# Editing a nanobody against SycN

SycN is a type III secretion chaperone from Pseudomonas. The site considered here spans a helix, neighbouring strands and their adjoining loops, and the binder was a 117-residue nanobody.

Target sequence: MRWVDEALVQFCQSQGVSVSAPVADLIQLEFQAWTLHLERHARSLTLWVALELPWHMHYQALNRALALTYSRTGPGLPLRCGWVRDNGLLLFITLGERRVTVPVLEEARRTLSRAREAVLAP

Starting nanobody: QVQLQESGGGLVQAGGSLRLSCKASGITLESYLQTWYRQAPGKERELVALILDDGTTRTVDSVKGRFTISRDNVQNTVYLEMNNLKPEDTAVYYCNAQVMPPFRDYWGQGTQVTVSS

Folding the sequences together gives this model.
Amino acid sequence: MRWVDEALVQFCQSQGVSVSAPVADLIQLEFQAWTLHLERHARSLTLWVALELPWHMHYQALNRALALTYSRTGPGLPLRCGWVRDNGLLLFITLGERRVTVPVLEEARRTLSRAREAVLAP
Amino acid sequence: QVQLQESGGGLVQAGGSLRLSCKASGITLESYLQTWYRQAPGKERELVALILDDGTTRTVDSVKGRFTISRDNVQNTVYLEMNNLKPEDTAVYYCNAQVMPPFRDYWGQGTQVTVSS
């Protein structure tokens, strides 16, 4: 996926981060309050964020995340939520390789940022 | 290939009970999150209940005390036991299972529950 590499390099540069080719299968971009993960699989790219929560907040946050991912939000990127071993709540967007462009990556970042804020709101 | 098949829906009088099943093939449910959702005509899908990999369960307030989610790991099946059914419970019920990684979720085709007054 060479053109996926080019989009990833350009996207990271737009966020102030230099990466070199060949691009690693996992990229982590640290923002003030959260880390965006970009994880490559054979024909897809997943952007995801892990939500670190006190245990007593997991049920409410999981309910909000599950509800949010089936409401109509934004331009229709496929926002999902997930639960991984050890009670990890995460939000993710998986893109087929043909959709991996800088504008789509930026929209995915914005979508994940807004969704994270919505799930974590008081 | 992953398949989820719901069954157990049907027509029931208010106050009655139904047990929904979601049998999985192609994945092992015990390792993942499963959920039941429902969708009434003209409404968005809404969460009903969830079961975590460690067996912890939760139900939404509107069905608390009436619905119970469970999983049989030997049969690779998730259940929704629905008691004291009300007409507002009328909906298509869907099960969902996730696989992490590679960050996927799967839906069944749904099973209709109709509660008559």
């Amino acid at each position: 996926m060479r053109w996926v590499d080019e989009a990833l390099v350009q996207f990271c540069q737009s966020q102030g981060v230099s990466v070199s080719a060949p691009v690693a299968d996992l990229i982590q971009l640290e923002f003030q309050a959260w880390t965006l993960h970009l994880e490559r699989h054979a024909r897809s790219l997943t952007l995801w964020v892990a939500l670190e929560l006190p245990w007593h907040m997991h049920y409410q946050a999981l309910n909000r995340a599950l509800a949010l991912t089936y409401s109509r939000t934004g331009p229709g990127l496929p926002l999902r939520c997930g639960w991984v071993r050890d009670n990890g709540l995460l939000l993710f967007i998986t893109l087929g390789e043909r959709r991996v462009t800088v504008p789509v990556l930026e929209e995915a970042r914005r979508t994940l940022s807004r969704a994270r804020e919505a799930v974590l709101a008081p | 290939q992953v398949q989820l098949q719901e069954s157990g829906g049907g027509l029931v009088q208010a106050g009655g009970s139904l047990r929904l099943s979601c049998k999985a093939s192609g994945i092992t449910l015990e390792s993942y999150l499963q959920t039941w959702y429902r969708q009434a005509p003209g409404k968005e899908r809404e969460l009903v209940a969830l079961i975590l990999d460690d067996g912890t369960t939760r139900t939404v307030d509107s069905v608390k005390g009436r619905f119970t989610i469970s999983r049989d790991n030997v049969q690779n099946t998730v259940y929704l036991e629905m008691n004291n059914l009300k007409p507002e419970d009328t909906a298509v019920y869907y099960c969902n299972a996730q696989v992490m990684p590679p960050f996927r979720d799967y839906w069944g085709q749904g099973t209709q529950v109709t509660v008559s007054s």

Residues are numbered sequentially along each chain, without an antibody numbering scheme. All structures and outcomes here are predictions from a structural model, unverified by experiment. Each trial made one edit to the best design so far, called the reference.

## Contacts along the helix and strands

L50V, when placed in the reference, shifted predicted binding unfavorably. The binder's L50, in CDR2, had rested against L62 of the target helix. The variant had no reliable pose, though valine may simply have been too short to reach that surface.

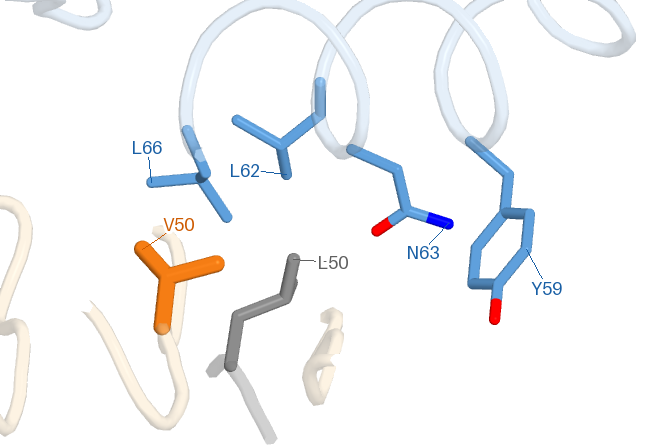
L50V near target Y59, L62, N63 and L66, with the old side chain gray, the new one orange and target residues blue. Throughout, dashed lines are the polar contacts of just the one model drawn; the text follows the consensus of the predictions, so the two can differ.

With M100F engineered into CDR3, the target was predicted to find the nanobody a looser partner. Methionine had lain against target strand residues V84 and F92. A rigid ring may fit there less readily than a flexible chain, but the model gave no dependable pose to confirm this.

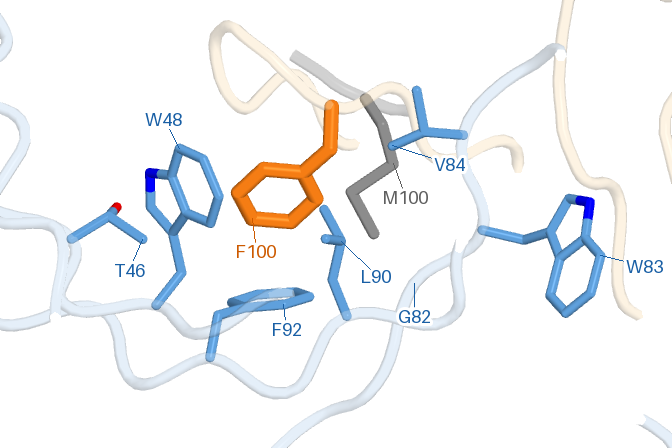
M100F beside target V84, L90 and F92.

Judged against the reference, T35Y conferred diminished predicted binding. The small CDR1 threonine had touched target L66. The variant could not be placed with confidence, and crowding by the much larger tyrosine was one possible cause.

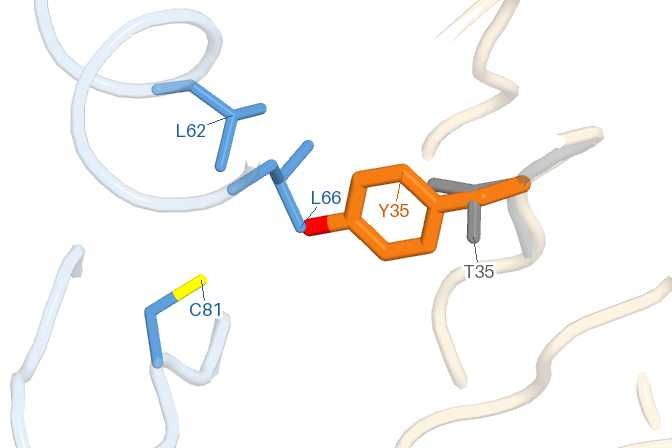
T35Y laid onto the earlier design's pose, with target L62, L66 and C81.

Swapping in L50Y left the nanobody a stronger predicted binder. Tyrosine kept the contact with target L62, reached L66 and hydrogen-bonded to N63, so a ring with a polar tip seemed to suit this partly hydrophobic helix face. Binder T35 lost touch with L66, while binder Y37 gained a hydrogen bond to that residue's backbone. Binder T56 and D105 also settled against target Y59 and R80, respectively. L50Y was carried forward.

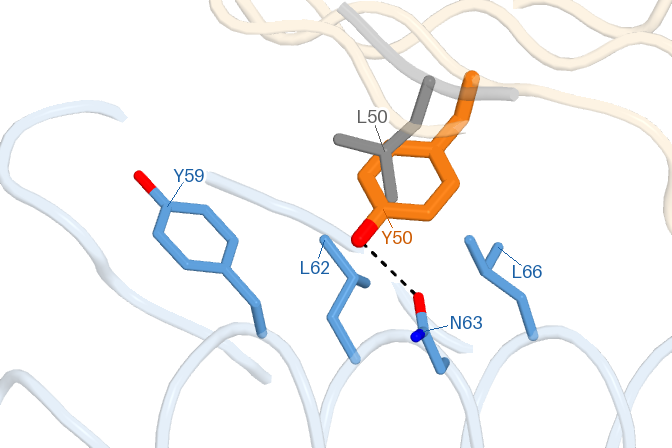
L50Y facing target Y59, L62, N63 and L66.

## Charged and polar contacts

The D105S variant was expected to bind far less tightly than the reference. In CDR3, D105 had formed a salt bridge with target R80. Serine still touched the arginine but could not pair with its charge, and a new hydrogen bond from binder Q98 to the target's G82 backbone evidently did not compensate.

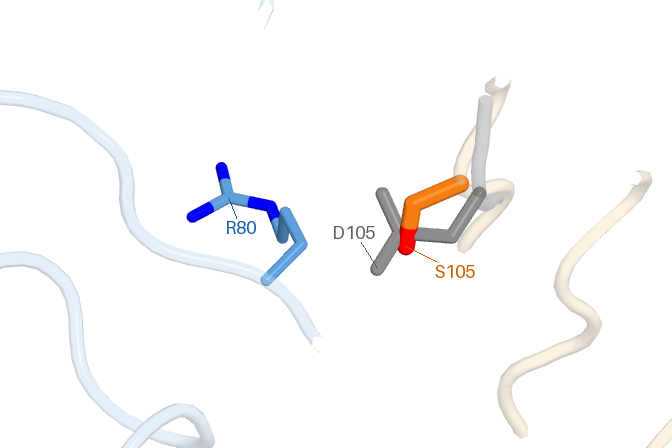
D105S next to target R80.

Y50I, introduced into the reference, moved predicted binding sharply in the unfavorable direction, and no trustworthy pose emerged. Isoleucine offered neither the ring that had spanned target L62 and L66 nor the hydroxyl for N63. Hydrophobicity alone was apparently insufficient.

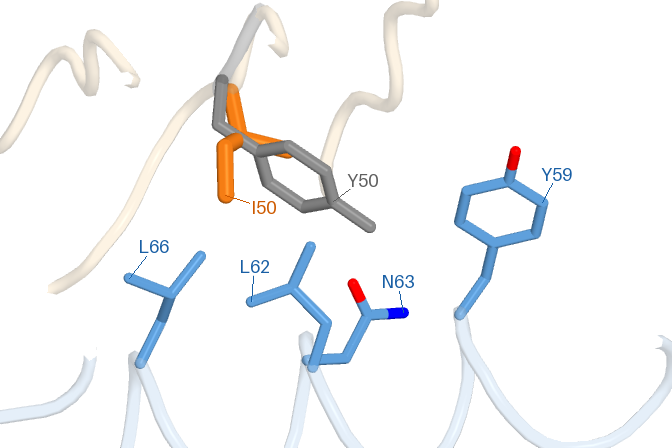
Y50I overlaid on the earlier design's pose, with target Y59, L62, N63 and L66.

With R58V built into CDR2, the target was predicted to find the binder an essentially unchanged partner. Arginine had leaned on target Y59, whereas valine only grazed N63. This suggested that the Y59 contact contributed little.

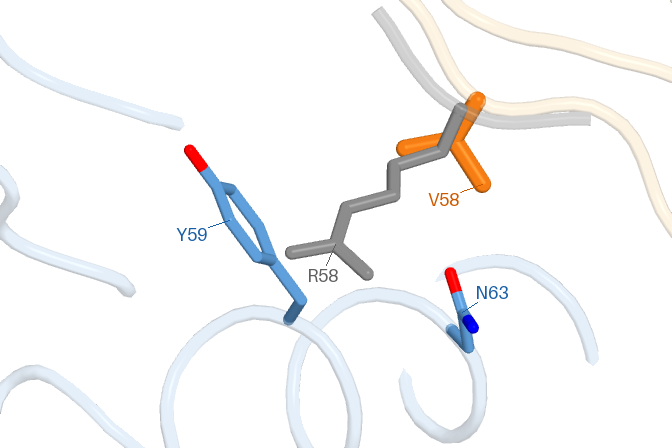
R58V near target Y59 and N63.

Compared with the reference, R58K conferred no appreciable change in predicted binding. Lysine preserved the positive charge and the contact with target Y59, and binder Q98 gained a contact with target G82. Keeping a long, basic side chain thus seemed no more useful than removing it. R58 stayed.

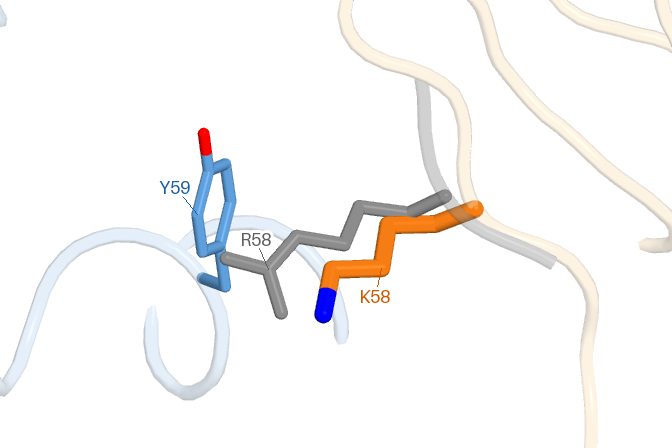
R58K alongside target Y59.

Substituting Y50N made the nanobody a much weaker predicted binder, with no well-defined pose. Asparagine can form hydrogen bonds, but it was probably too short and polar to replace tyrosine across target L62, L66 and N63. Together, the edits at this position pointed to a need for reach and nonpolar surface, ideally with a polar tip.

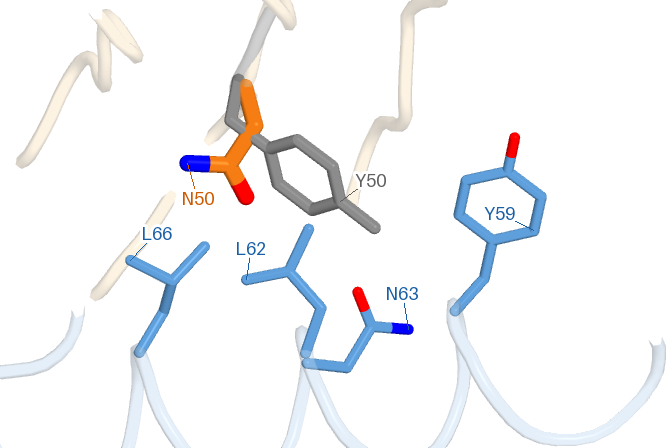
Y50N superimposed on the earlier design's pose, with target Y59, L62, N63 and L66.

## The CDR3 and CDR1 loops

The F103P variant was expected to bind more tightly than the reference. Proline retained phenylalanine's contacts with target T46, W48, L90 and F92, while the residue's backbone hydrogen bond moved from target T94 to T46. Nearby, binder M100 traded target F92 for L90, P102 met target E39, and Q98 met target G82. Because proline restricts the backbone, it may have held CDR3 in a shape suited to the strands. F103P joined the reference.

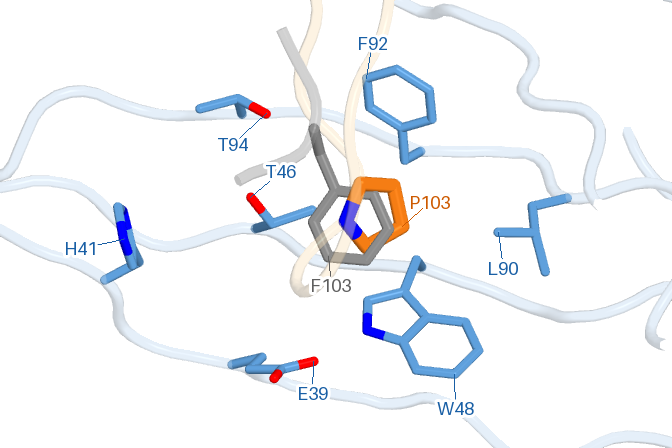
F103P among target T46, W48, L90, F92 and T94.

Q34T, when placed in the reference, left predicted binding about where it was. Neither residue at this CDR1 position made a lasting contact with the target. Elsewhere, binder Y32 picked up target V84 and binder W107 let go of target R80, with no evident net effect. The edit was not kept.

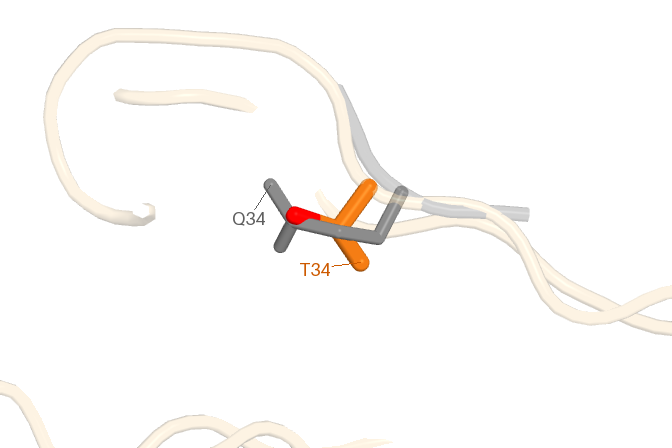
Q34T, with no target residue close enough to be drawn.

With D105K engineered in, the target was predicted to find the nanobody a far looser partner. Aspartate had touched target F92 and R80 and formed the salt bridge with the latter. No reliable pose was found for lysine, whose positive charge would be expected to repel the arginine. Removing and reversing the charge had both been costly, implicating the salt bridge.

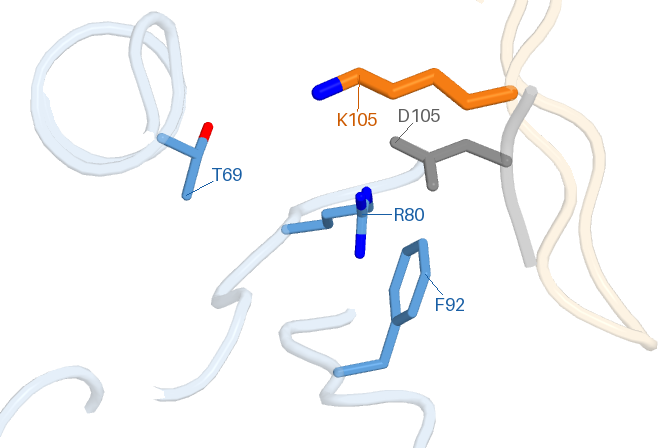
D105K on the binder, with target T69, R80 and F92.

Measured against the reference in the model, L33M conferred improved binding. In CDR1, leucine had packed against target W83. Methionine kept that contact and added L62, its longer, unbranched chain apparently bridging strand and helix. The edit was retained.

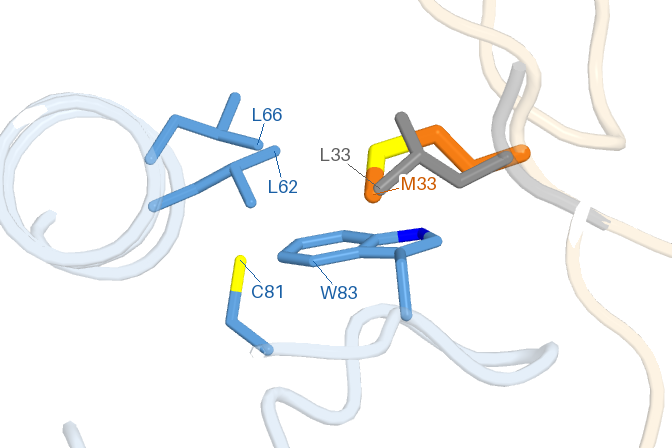
L33M near target L62, L66, C81 and W83.

Swapping in Q98L yielded a stronger predicted binder. The CDR3 glutamine had hydrogen-bonded to the target backbone at C81 and W83 and rested on G82. Leucine gave up those bonds, stayed on G82 and reached F92, while binder M33 gained target L66 and G82. Glycine has no side chain, so it may leave a shallow hollow that a nonpolar group fills better than an amide. Q98L was carried forward.

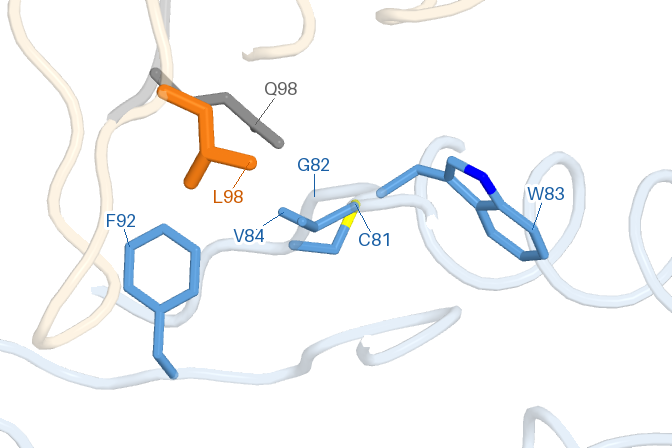
Q98L over target C81, G82, W83, V84 and F92.

## The edges of the site

The R104H variant was expected to bind less tightly than the reference. The CDR3 arginine had lain against target H41, whereas histidine lost that contact and only brushed F92 and T94. The shorter side chain probably lacked the reach, and R104 stayed.

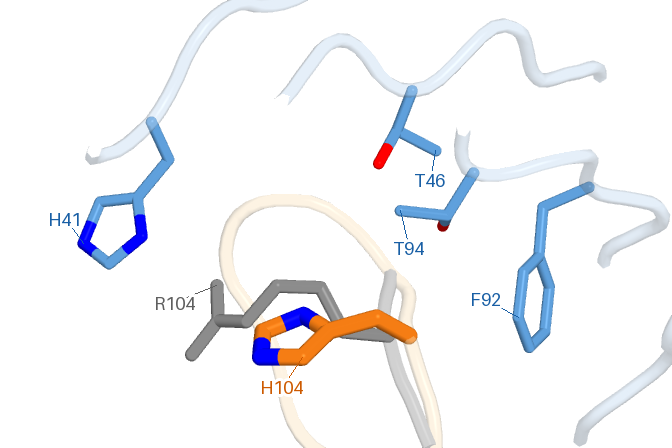
R104H near target H41, T46, F92 and T94.

R58S, placed in the reference, left predicted binding roughly unchanged. By this point the arginine packed against target N63 and hydrogen-bonded to it, while serine made no persistent contact. The backbone hydrogen bond between binder P103 and target T46 also disappeared. Neither loss seemed to matter much, and the edit was not adopted.

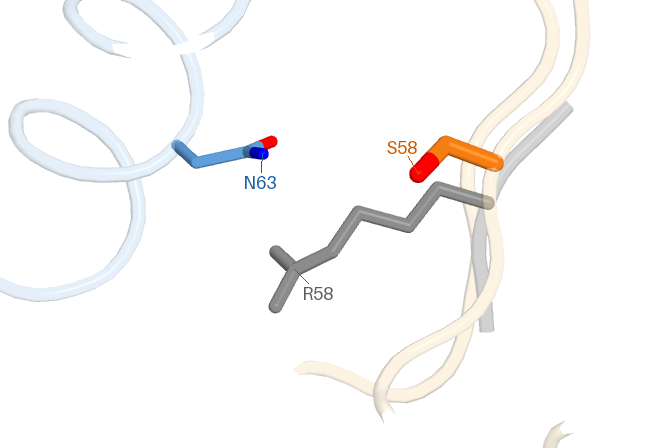
R58S beside target N63.

## The resulting interface

The best design carried L33M/L50Y/Q98L/F103P. It was predicted to bind far better than the starting nanobody, and its interface was modelled with confidence.

Final nanobody: QVQLQESGGGLVQAGGSLRLSCKASGITLESYMQTWYRQAPGKERELVAYILDDGTTRTVDSVKGRFTISRDNVQNTVYLEMNNLKPEDTAVYYCNALVMPPPRDYWGQGTQVTVSS

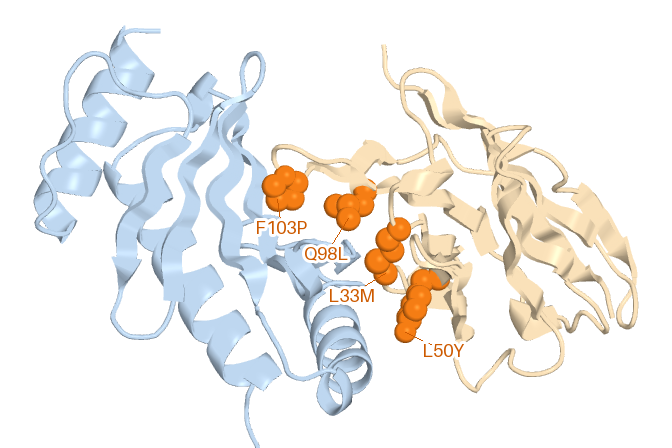
The whole final complex, with the target pale blue, the binder pale orange and side chains that differ from the start as orange spheres.

## What SycN wants from a binder

Along the target helix, the predictions favored tyrosine at binder position 50, covering L62 and L66 and hydrogen-bonding to N63. They also favored a flexible methionine at position 33, linking that helix to target G82 and W83.

Across the strands, they favored nonpolar CDR3 residues: leucine at 98 over target G82 and F92, methionine at 100 against V84 and L90, and proline at 103 against T46, W48, L90 and F92. Beside this patch, they favored an acidic residue at binder position 105 for target R80, and arginine at 104 for target H41.

Binder positions 34 and 58 tolerated the edits tried. The predictions argued against valine, isoleucine or asparagine at 50, tyrosine at 35, phenylalanine at 100 and histidine at 104, and strongly against removing or reversing the negative charge at 105.